# Side-chain requirements of a minibinder against a LuxR-type protein

## The target and its site

The target was an HTH LuxR-type domain-containing protein from Actinomycetes; the sequence used may represent one domain of it.

Target sequence: MSIDVGVALIDEEPVFLPVGQEVNDSIGQYRSFLDQPGICVASLDHATRVIEANLEFTRQFGRSLADIRGRAFCELLHPSVRDKMGQQFTRLTDHHRPRFEERVLAVRPDHTVLGGELTGLALHGDAGYVESVMVLVRPDREQRDDLLIGRKKLLSNMEARVIEGVAAGVSTVQLASMLYLSRGGVEYHVTTLLRKLKASNRPALVSKAYSMGIFRLGSWPPRVLPEFVK

The starting design was an 87-residue minibinder: NKKGVAFTKDFKIIYFPYFEKGNDNLNLIVLIKDSDDNKFYDGEFVYDKDGNLIDEDVKDLPKKKKKKLLKVLKKIVKKVRKDDDDD

Predicted starting complex, target first:
């Protein structure tokens, strides 16, 4: 006879700890709790200027806390996403929503791009008004490790020319003429690129290439950064 | 000061409560560290005035761990509402 004895059904009661009332920065109180790989955390004041950030944030953004404290958070972002991010922060601080999620592109001092998912959180004070904002950034870890770290030469020279043309809105017929390929040759490279970047169609391919930091930012026509070319 | 920290054997939780205007719903924003795997999660949970969960959003938390989390969150909600002077 064997008897399986279930795990004890006693729920552990939570232990509540008082939060320090004398500290103006939530991250400072919780730094050891919030320091972990894969999540960048910063606290912002009501004007969305950086108050504090965890170690992962400084590593991933490539910026010391001394360099960023007091700076507007949106200054760390790629210009193409600043307006949308500012609108989201305004909605957050105007009490429309306590939380938002948004794609983020940040530019490091070495001009490489950090892509990821940003969560913004409104932290309310005693009067119920937003006292500060916490941002959580989850970098595109899997795509980033394979495609954005710059140590892996992802694209052949021809693949780079093809994706540049696709991003510039050049048709298959025009690309074939420009690159001295058959139309089938261009289509072969587009198909290869779709697989490599896990994109379902050409618009998605272009969007993912920008999100992964493959293109030089702030320039036209689109150009693949040299570190991504074999 | 409505924010707080709660610990159980399974979780370390930082919680940020916010009462909605006009309906007394409690929005609970949480940051969670799982004691077993040290993974970090964030979420938003909304409770009505009677303590019923009416909305939830937490990314990538396994189902078994979410069930345990919800038990802890219910106790956090009770504490937050008791601490509120709206009685």

The site spanned a loop running through target E12 to L17, a helical stretch bearing Y30, F33 and L34, and strands bearing R99, L121, L123, L136 and R138. The binder met it mainly with its own strands and one helix. None of these binders was made or assayed, and every structure and binding effect described here is a prediction.

Each candidate was compared with the working design, the best up to that point, which was initially the starting design. All mutations refer to the binder.

## The sheet face and its neighbouring loop

Swapping in T8F/F40N gave a much weaker predicted binder. Binder T8, in the loop after the first strand, had rested against target P14, while F40, on the fourth strand, had lain against target F33, L34, Q36 and I39. The candidate could not be placed on the target with confidence. Either crowding by the new ring or the loss of a broad nonpolar contact could have been responsible.

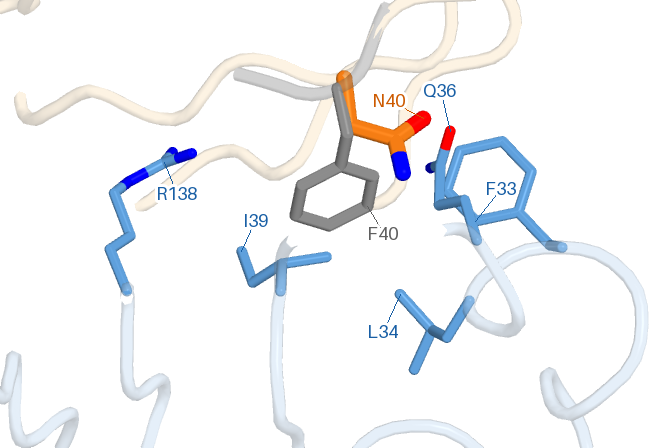
F40N, with the variant laid onto the earlier design's pose, near target F33, L34, Q36, I39 and R138; in close-ups the old side chain is gray, the new one orange and the target's residues blue. Each close-up shows one of several predicted models, with close polar atoms joined by dashes; only those that persist from model to model count as bonds in the text.

Against the working design, K9R/F16V was predicted to be worse. Binder K9, in the same loop, had touched target E12 and formed a backbone hydrogen bond with it, and binder F16, on the second strand, had contacted target L123. No reliable complex emerged. Arginine preserves the charge whereas valine removes an aromatic ring, making F16V the likelier cause, although the pair was not separated.

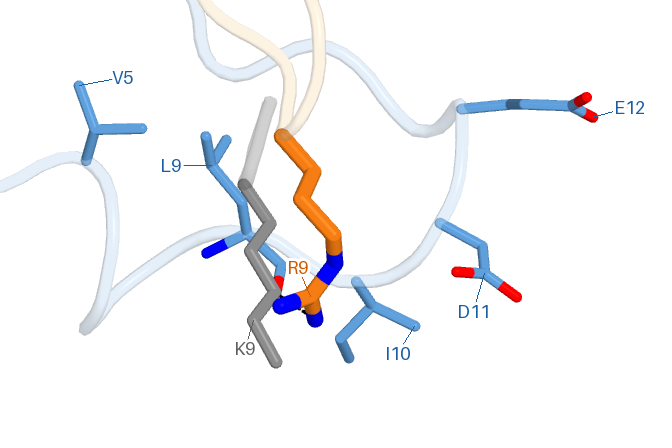
K9R beside target D11 and E12, with V5, L9 and I10 also drawn.

The next candidate, D42Q/D57E, also worsened predicted binding. Binder D42, on the fourth strand, had formed salt bridges with target R99 and R138 and touched L136; D57, on the fifth, had also paired with R99. The new arrangement was uncertain. Neutralizing one carboxylate and lengthening the other may have disturbed the pairing with these arginines.

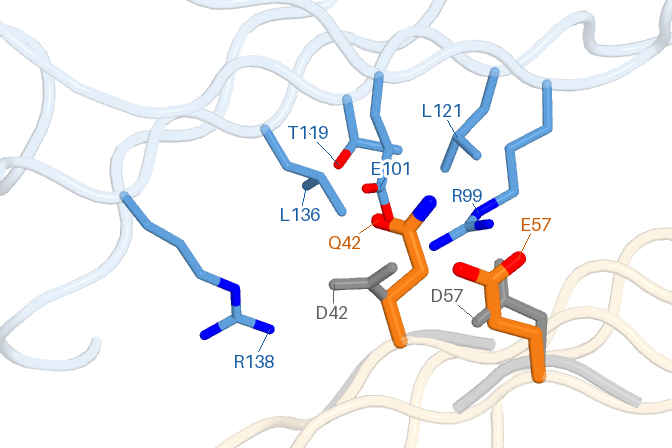
D42Q/D57E, laid onto the earlier design's pose, near target R99, E101, L136 and R138.

With L31E, the binder was predicted to hold the target far less firmly. Binder L31, on the third strand, had sat against target F33, and the candidate lacked a well-defined binding mode. This single mutation suggested that the position needed a nonpolar side chain, since a carboxylate is costly to remove from water and bury against a ring.

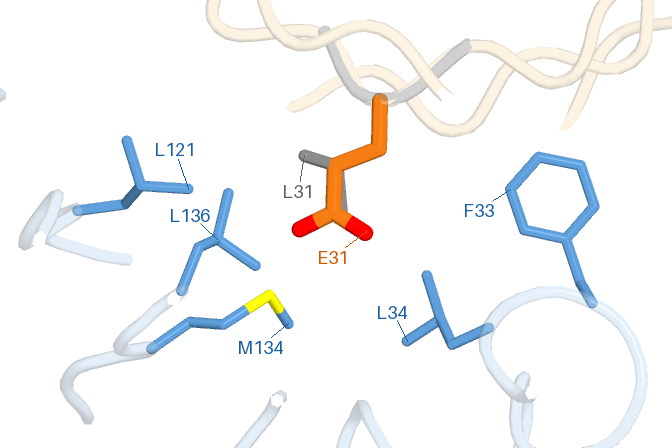
L31E, laid onto the earlier design's pose, near target F33, L34, L121, M134 and L136.

## The first strand and the central sheet

Introducing A6L/K33D produced a much weaker binder in the prediction. Binder A6, on the first strand, had contacted target F16, and binder K33, on the third, had contacted target F33. Neither new residue could be located reliably. Leucine may have been too large, or aspartate a poor replacement for the long hydrocarbon stem of lysine.

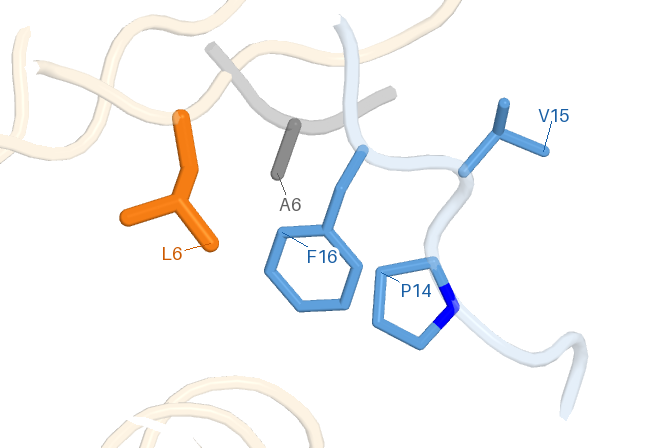
A6L, laid onto the earlier design's pose, beside target P14, V15 and F16.

Relative to the working design, K9F was predicted to be about equivalent and was not retained. The binder's contacts from this position to target E12 gave way to a glancing touch on target D11. Lysine here therefore appeared dispensable, despite the acidic residues nearby.

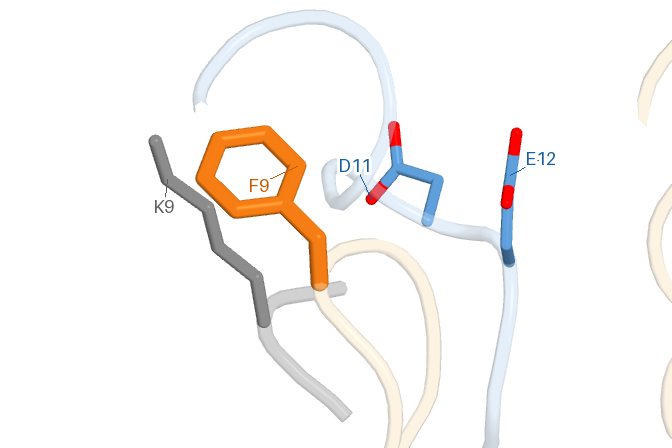
K9F beside target D11 and E12.

The pair I29F/E44D lowered the expected affinity. Binder I29, on the third strand, had fitted against target P98 and L121, whereas E44, on the fourth, had only grazed target P98 and R99. No dependable placement was found. A bulky ring may have overfilled the isoleucine's space, but the shorter acid could also have contributed.

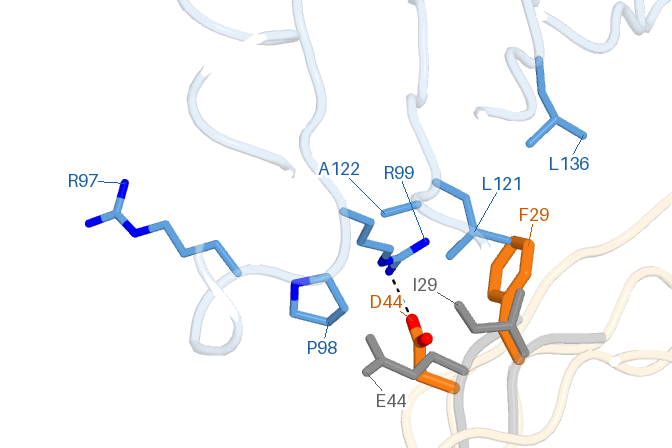
I29F/E44D near target R97, P98, R99 and L121.

With F40D, the modelled hold on the target was far looser. The binder ring that had spanned target F33, L34, Q36 and I39 became a small charged group, and the complex was no longer confidently predicted. This isolated the importance of position 40 and agreed with the earlier candidate carrying F40N: a largely nonpolar patch seemed to require a large nonpolar partner.

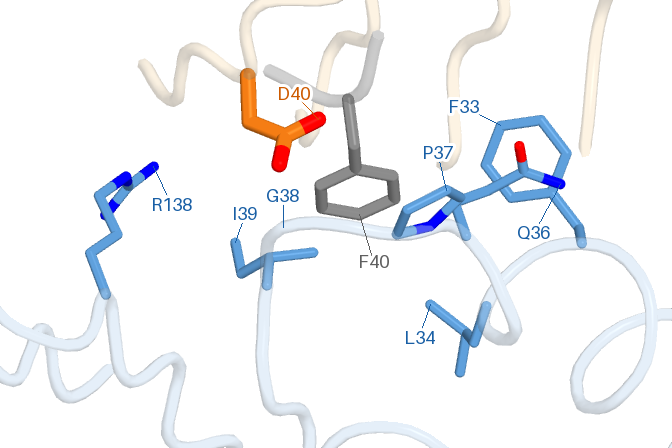
F40D near target F33, L34, Q36, I39 and R138.

Substituting F7E yielded a stronger predicted binder, which became the working design. On the binder's first strand, glutamate kept both the main-chain hydrogen bond to target V15 and the contact with L17 that phenylalanine had made. Nearby, binder K2 and K3 gained contact with target Q21, and K3 added a backbone hydrogen bond to it. The ring was evidently unnecessary, and the gain may have come from a better-seated N-terminus, since glutamate itself found no new partner.

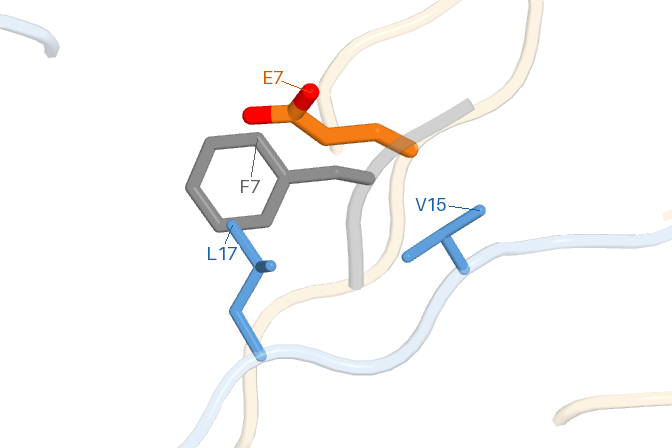
F7E beside target V15 and L17.

## Contacts around target L123, R99 and F33

Compared with the new working design, F16E/Y18V was computed to be far worse. Both positions lay on the binder's second strand. E16 still touched target L123 and added hydrogen bonds to H124, including its backbone, while V18 kept the tyrosine's contact with target H124 but lost that with G128. Binder K9 and L31 gained contacts, but the N-terminus lost interactions with target G125 and Q21. The new hydrogen bonds apparently could not compensate for removing two rings.

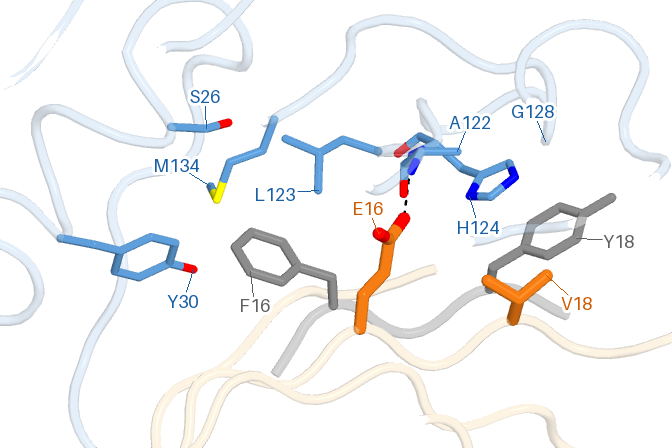
F16E/Y18V near target Y30, L123, H124 and G128.

The mutation D42S reduced predicted binding. Serine formed hydrogen bonds with target R99 and E101, but surrendered the salt bridges to R99 and R138 and the contact with L136. Binder I14 and L31 gained nonpolar contacts, while K2 and K3 lost target Q21. Although aspartate had sat close to the like-charged target E101, its attraction to the arginines seemed to outweigh that cost, consistent with the candidate carrying D42Q.

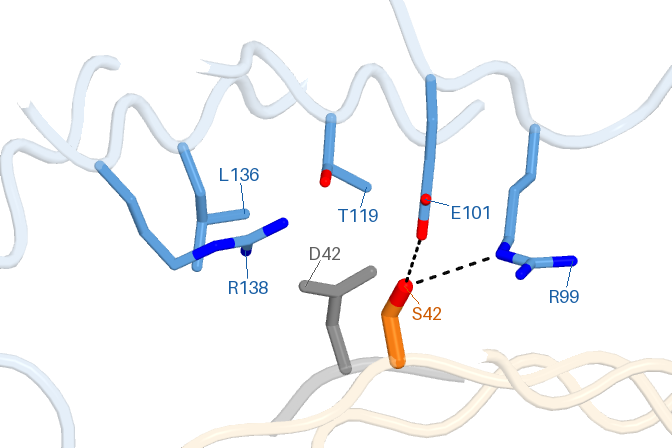
D42S near target R99, E101, T119, L136 and R138.

With L31R/F40I, the binder was expected to grip much less firmly. Binder L31 had contacted target F33, and F40 had by now covered target F33, L34, Q36, I39 and L136, with a backbone hydrogen bond to R138. The candidate's position was unresolved. Arginine brought charge to a nonpolar surface and isoleucine offered less area than phenylalanine, but their effects could not be told apart.

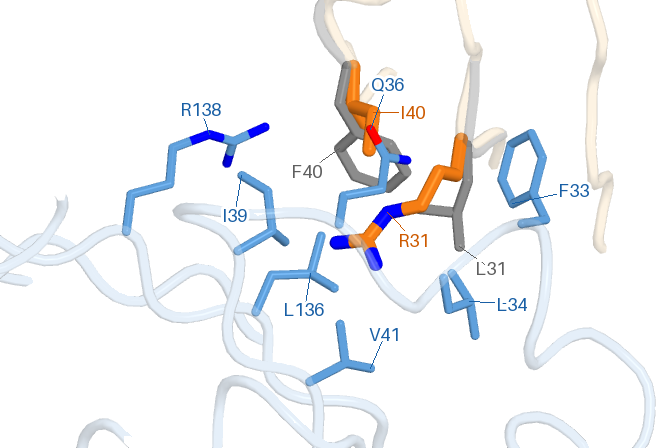
L31R/F40I, laid onto the earlier design's pose, near target F33, L34, I39, L136 and R138.

Swapping in F16Y left predicted binding much like that of the working design, which was kept. Tyrosine preserved the contact with target L123. Binder K33 gained a hydrogen bond to the backbone of target F33, while binder E7 lost target L17 and F40 lost its bond to target R138. The position appeared to accept a hydroxyl when the ring remained.

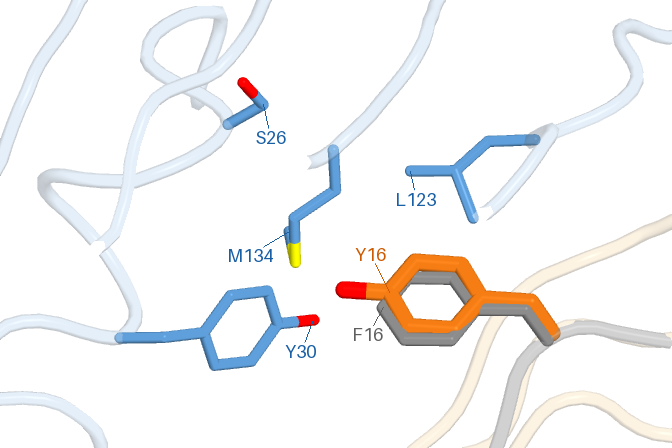
F16Y near target S26, Y30, L123 and M134.

Set against the working design, K12E/L31R was predicted to be far worse. Binder K12, on the second strand, and L31 had both leaned on target F33, and no trustworthy complex was obtained after their replacement. Every candidate with a charge at position 31 had fared similarly, so L31R may have sufficed; the effect of K12E remained unknown.

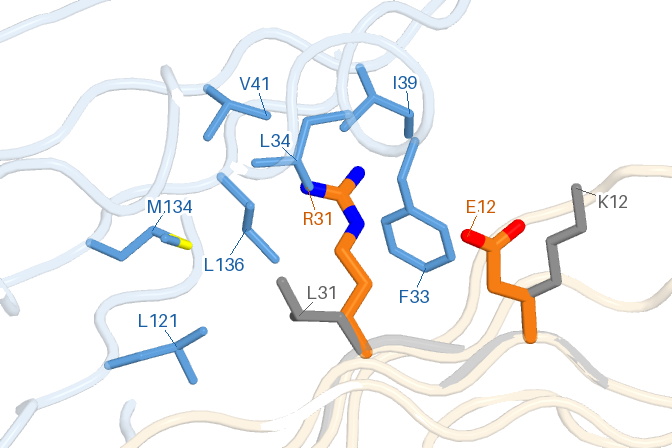
K12E/L31R, laid onto the earlier design's pose, near target F33, L34, L121 and M134.

## The aromatic positions and the strand edge

Y15F, on the binder's second strand, weakened predicted binding. Phenylalanine still lay against target F16, but binder N1 lost its hydrogen bond to the backbone of target G125, and K3 lost its interactions with Q21. The local contacts did not explain why the hydroxyl mattered.

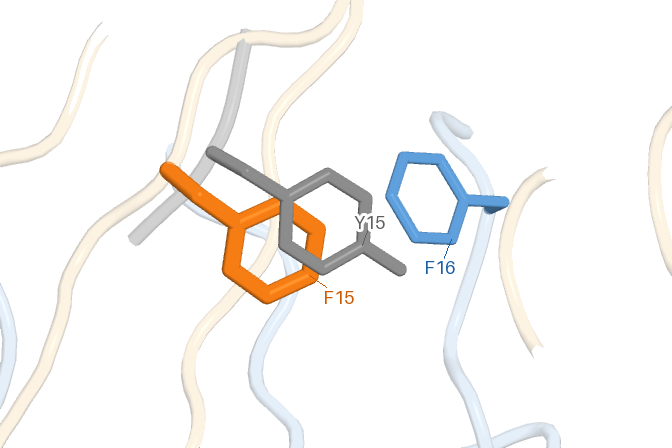
Y15F beside target F16.

With E7F/K9V, the computed hold was much weaker. The restored binder F7 lacked the main-chain bond to target V15 and the contact with L17, and merely brushed target D4 and V7, indicating a shifted binding mode. Position 9 had no persistent contact before or after, and binder K2 and K3 lost target Q21. The reversion undid an earlier gain, but F7 had paired with V15 in the starting design, so valine may have contributed to the displacement.

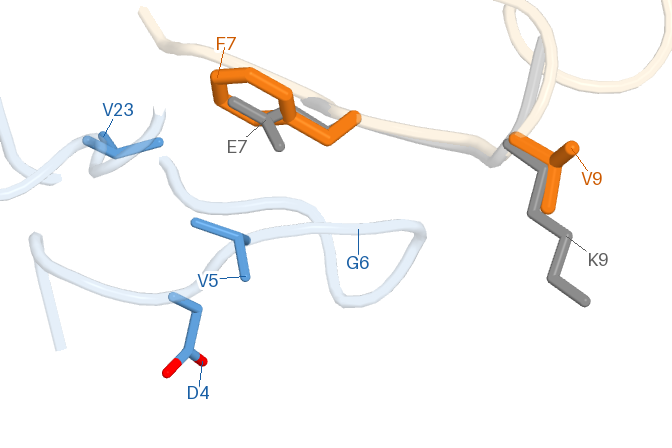
E7F/K9V, with the old binder laid onto the new pose, near target D4, V5, G6 and V23.

Introducing F16R gave a far weaker predicted binder. Arginine still reached target L123, and binder K3, Y18 and L31 gained contacts with target Q29, P98 and Y30, respectively, but the N-terminal interactions with G125 and Q21 disappeared. Taken with the valine, glutamate and tyrosine variants, this suggested that binder position 16 favored an uncharged aromatic ring, and that merely reaching L123 was insufficient.

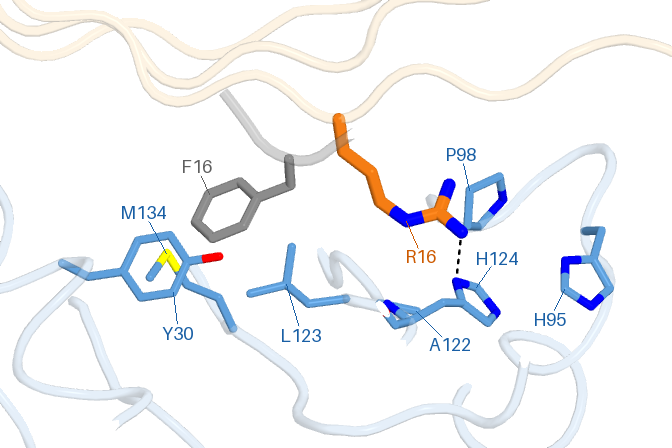
F16R near target Y30, P98, L123, H124 and M134.

Against the working design, Y18F/E44Y was predicted to be better, and both mutations were carried forward. Binder F18 kept target H124 and exchanged G128 for P98, while Y44 extended the glutamate's contact with P98 to include R99. Binder L31 gained target M134 and D57 lay against R99. Binder E7 lost target L17, and D42 lost its backbone bond to R99 but also its unfavorable proximity to E101. Aromatic rings pack well against proline and arginine, which may explain the gain, though neither mutation was tested alone.

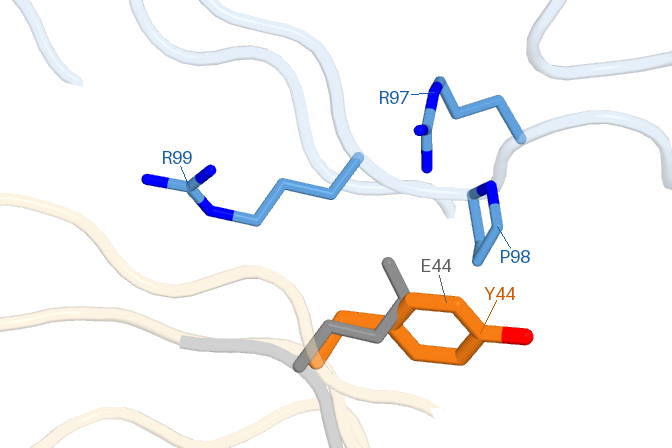
E44Y beside target R97, P98 and R99.

## The resulting complex

The best design overall carried F7E/Y18F/E44Y. It was predicted to bind far better than the starting design, with a confidently modelled interface.

Final sequence: NKKGVAETKDFKIIYFPFFEKGNDNLNLIVLIKDSDDNKFYDGYFVYDKDGNLIDEDVKDLPKKKKKKLLKVLKKIVKKVRKDDDDD

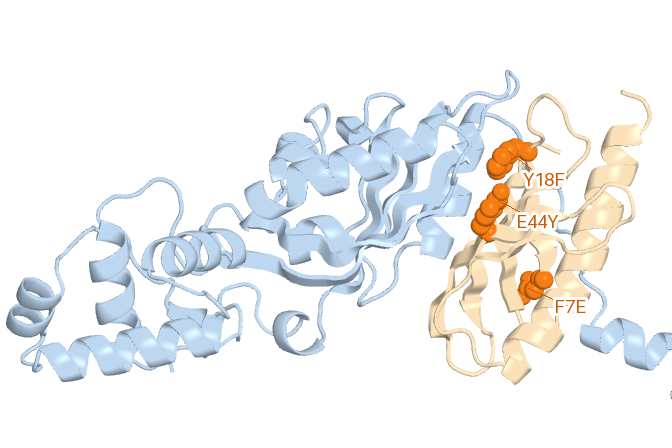
The whole final complex, with the target pale blue, the binder pale orange and the side chains that differ from the start as orange spheres.

## What the target wants from a binder

The predictions favored a nonpolar sheet face, with binder L31 and F40 against the patch around target F33 and a phenylalanine or tyrosine at binder position 16 against target L123. Beside this face, they favored binder D42 paired with target R99 and R138. Binder D57 supported that pairing and I29 covered target P98 and L121, although neither was varied alone. Binder F18 and Y44 were favored as a pair around target P98.

Along the target loop, binder V5 and E7 made main-chain bonds to target L17 and V15, with glutamate preferred to phenylalanine at position 7. Tyrosine was preferred at binder position 15, against target F16, while position 9 accepted phenylalanine in place of lysine. The predictions argued against charge at binder positions 16, 31 and 40, and against trading the salt bridges at position 42 for neutral hydrogen bonds.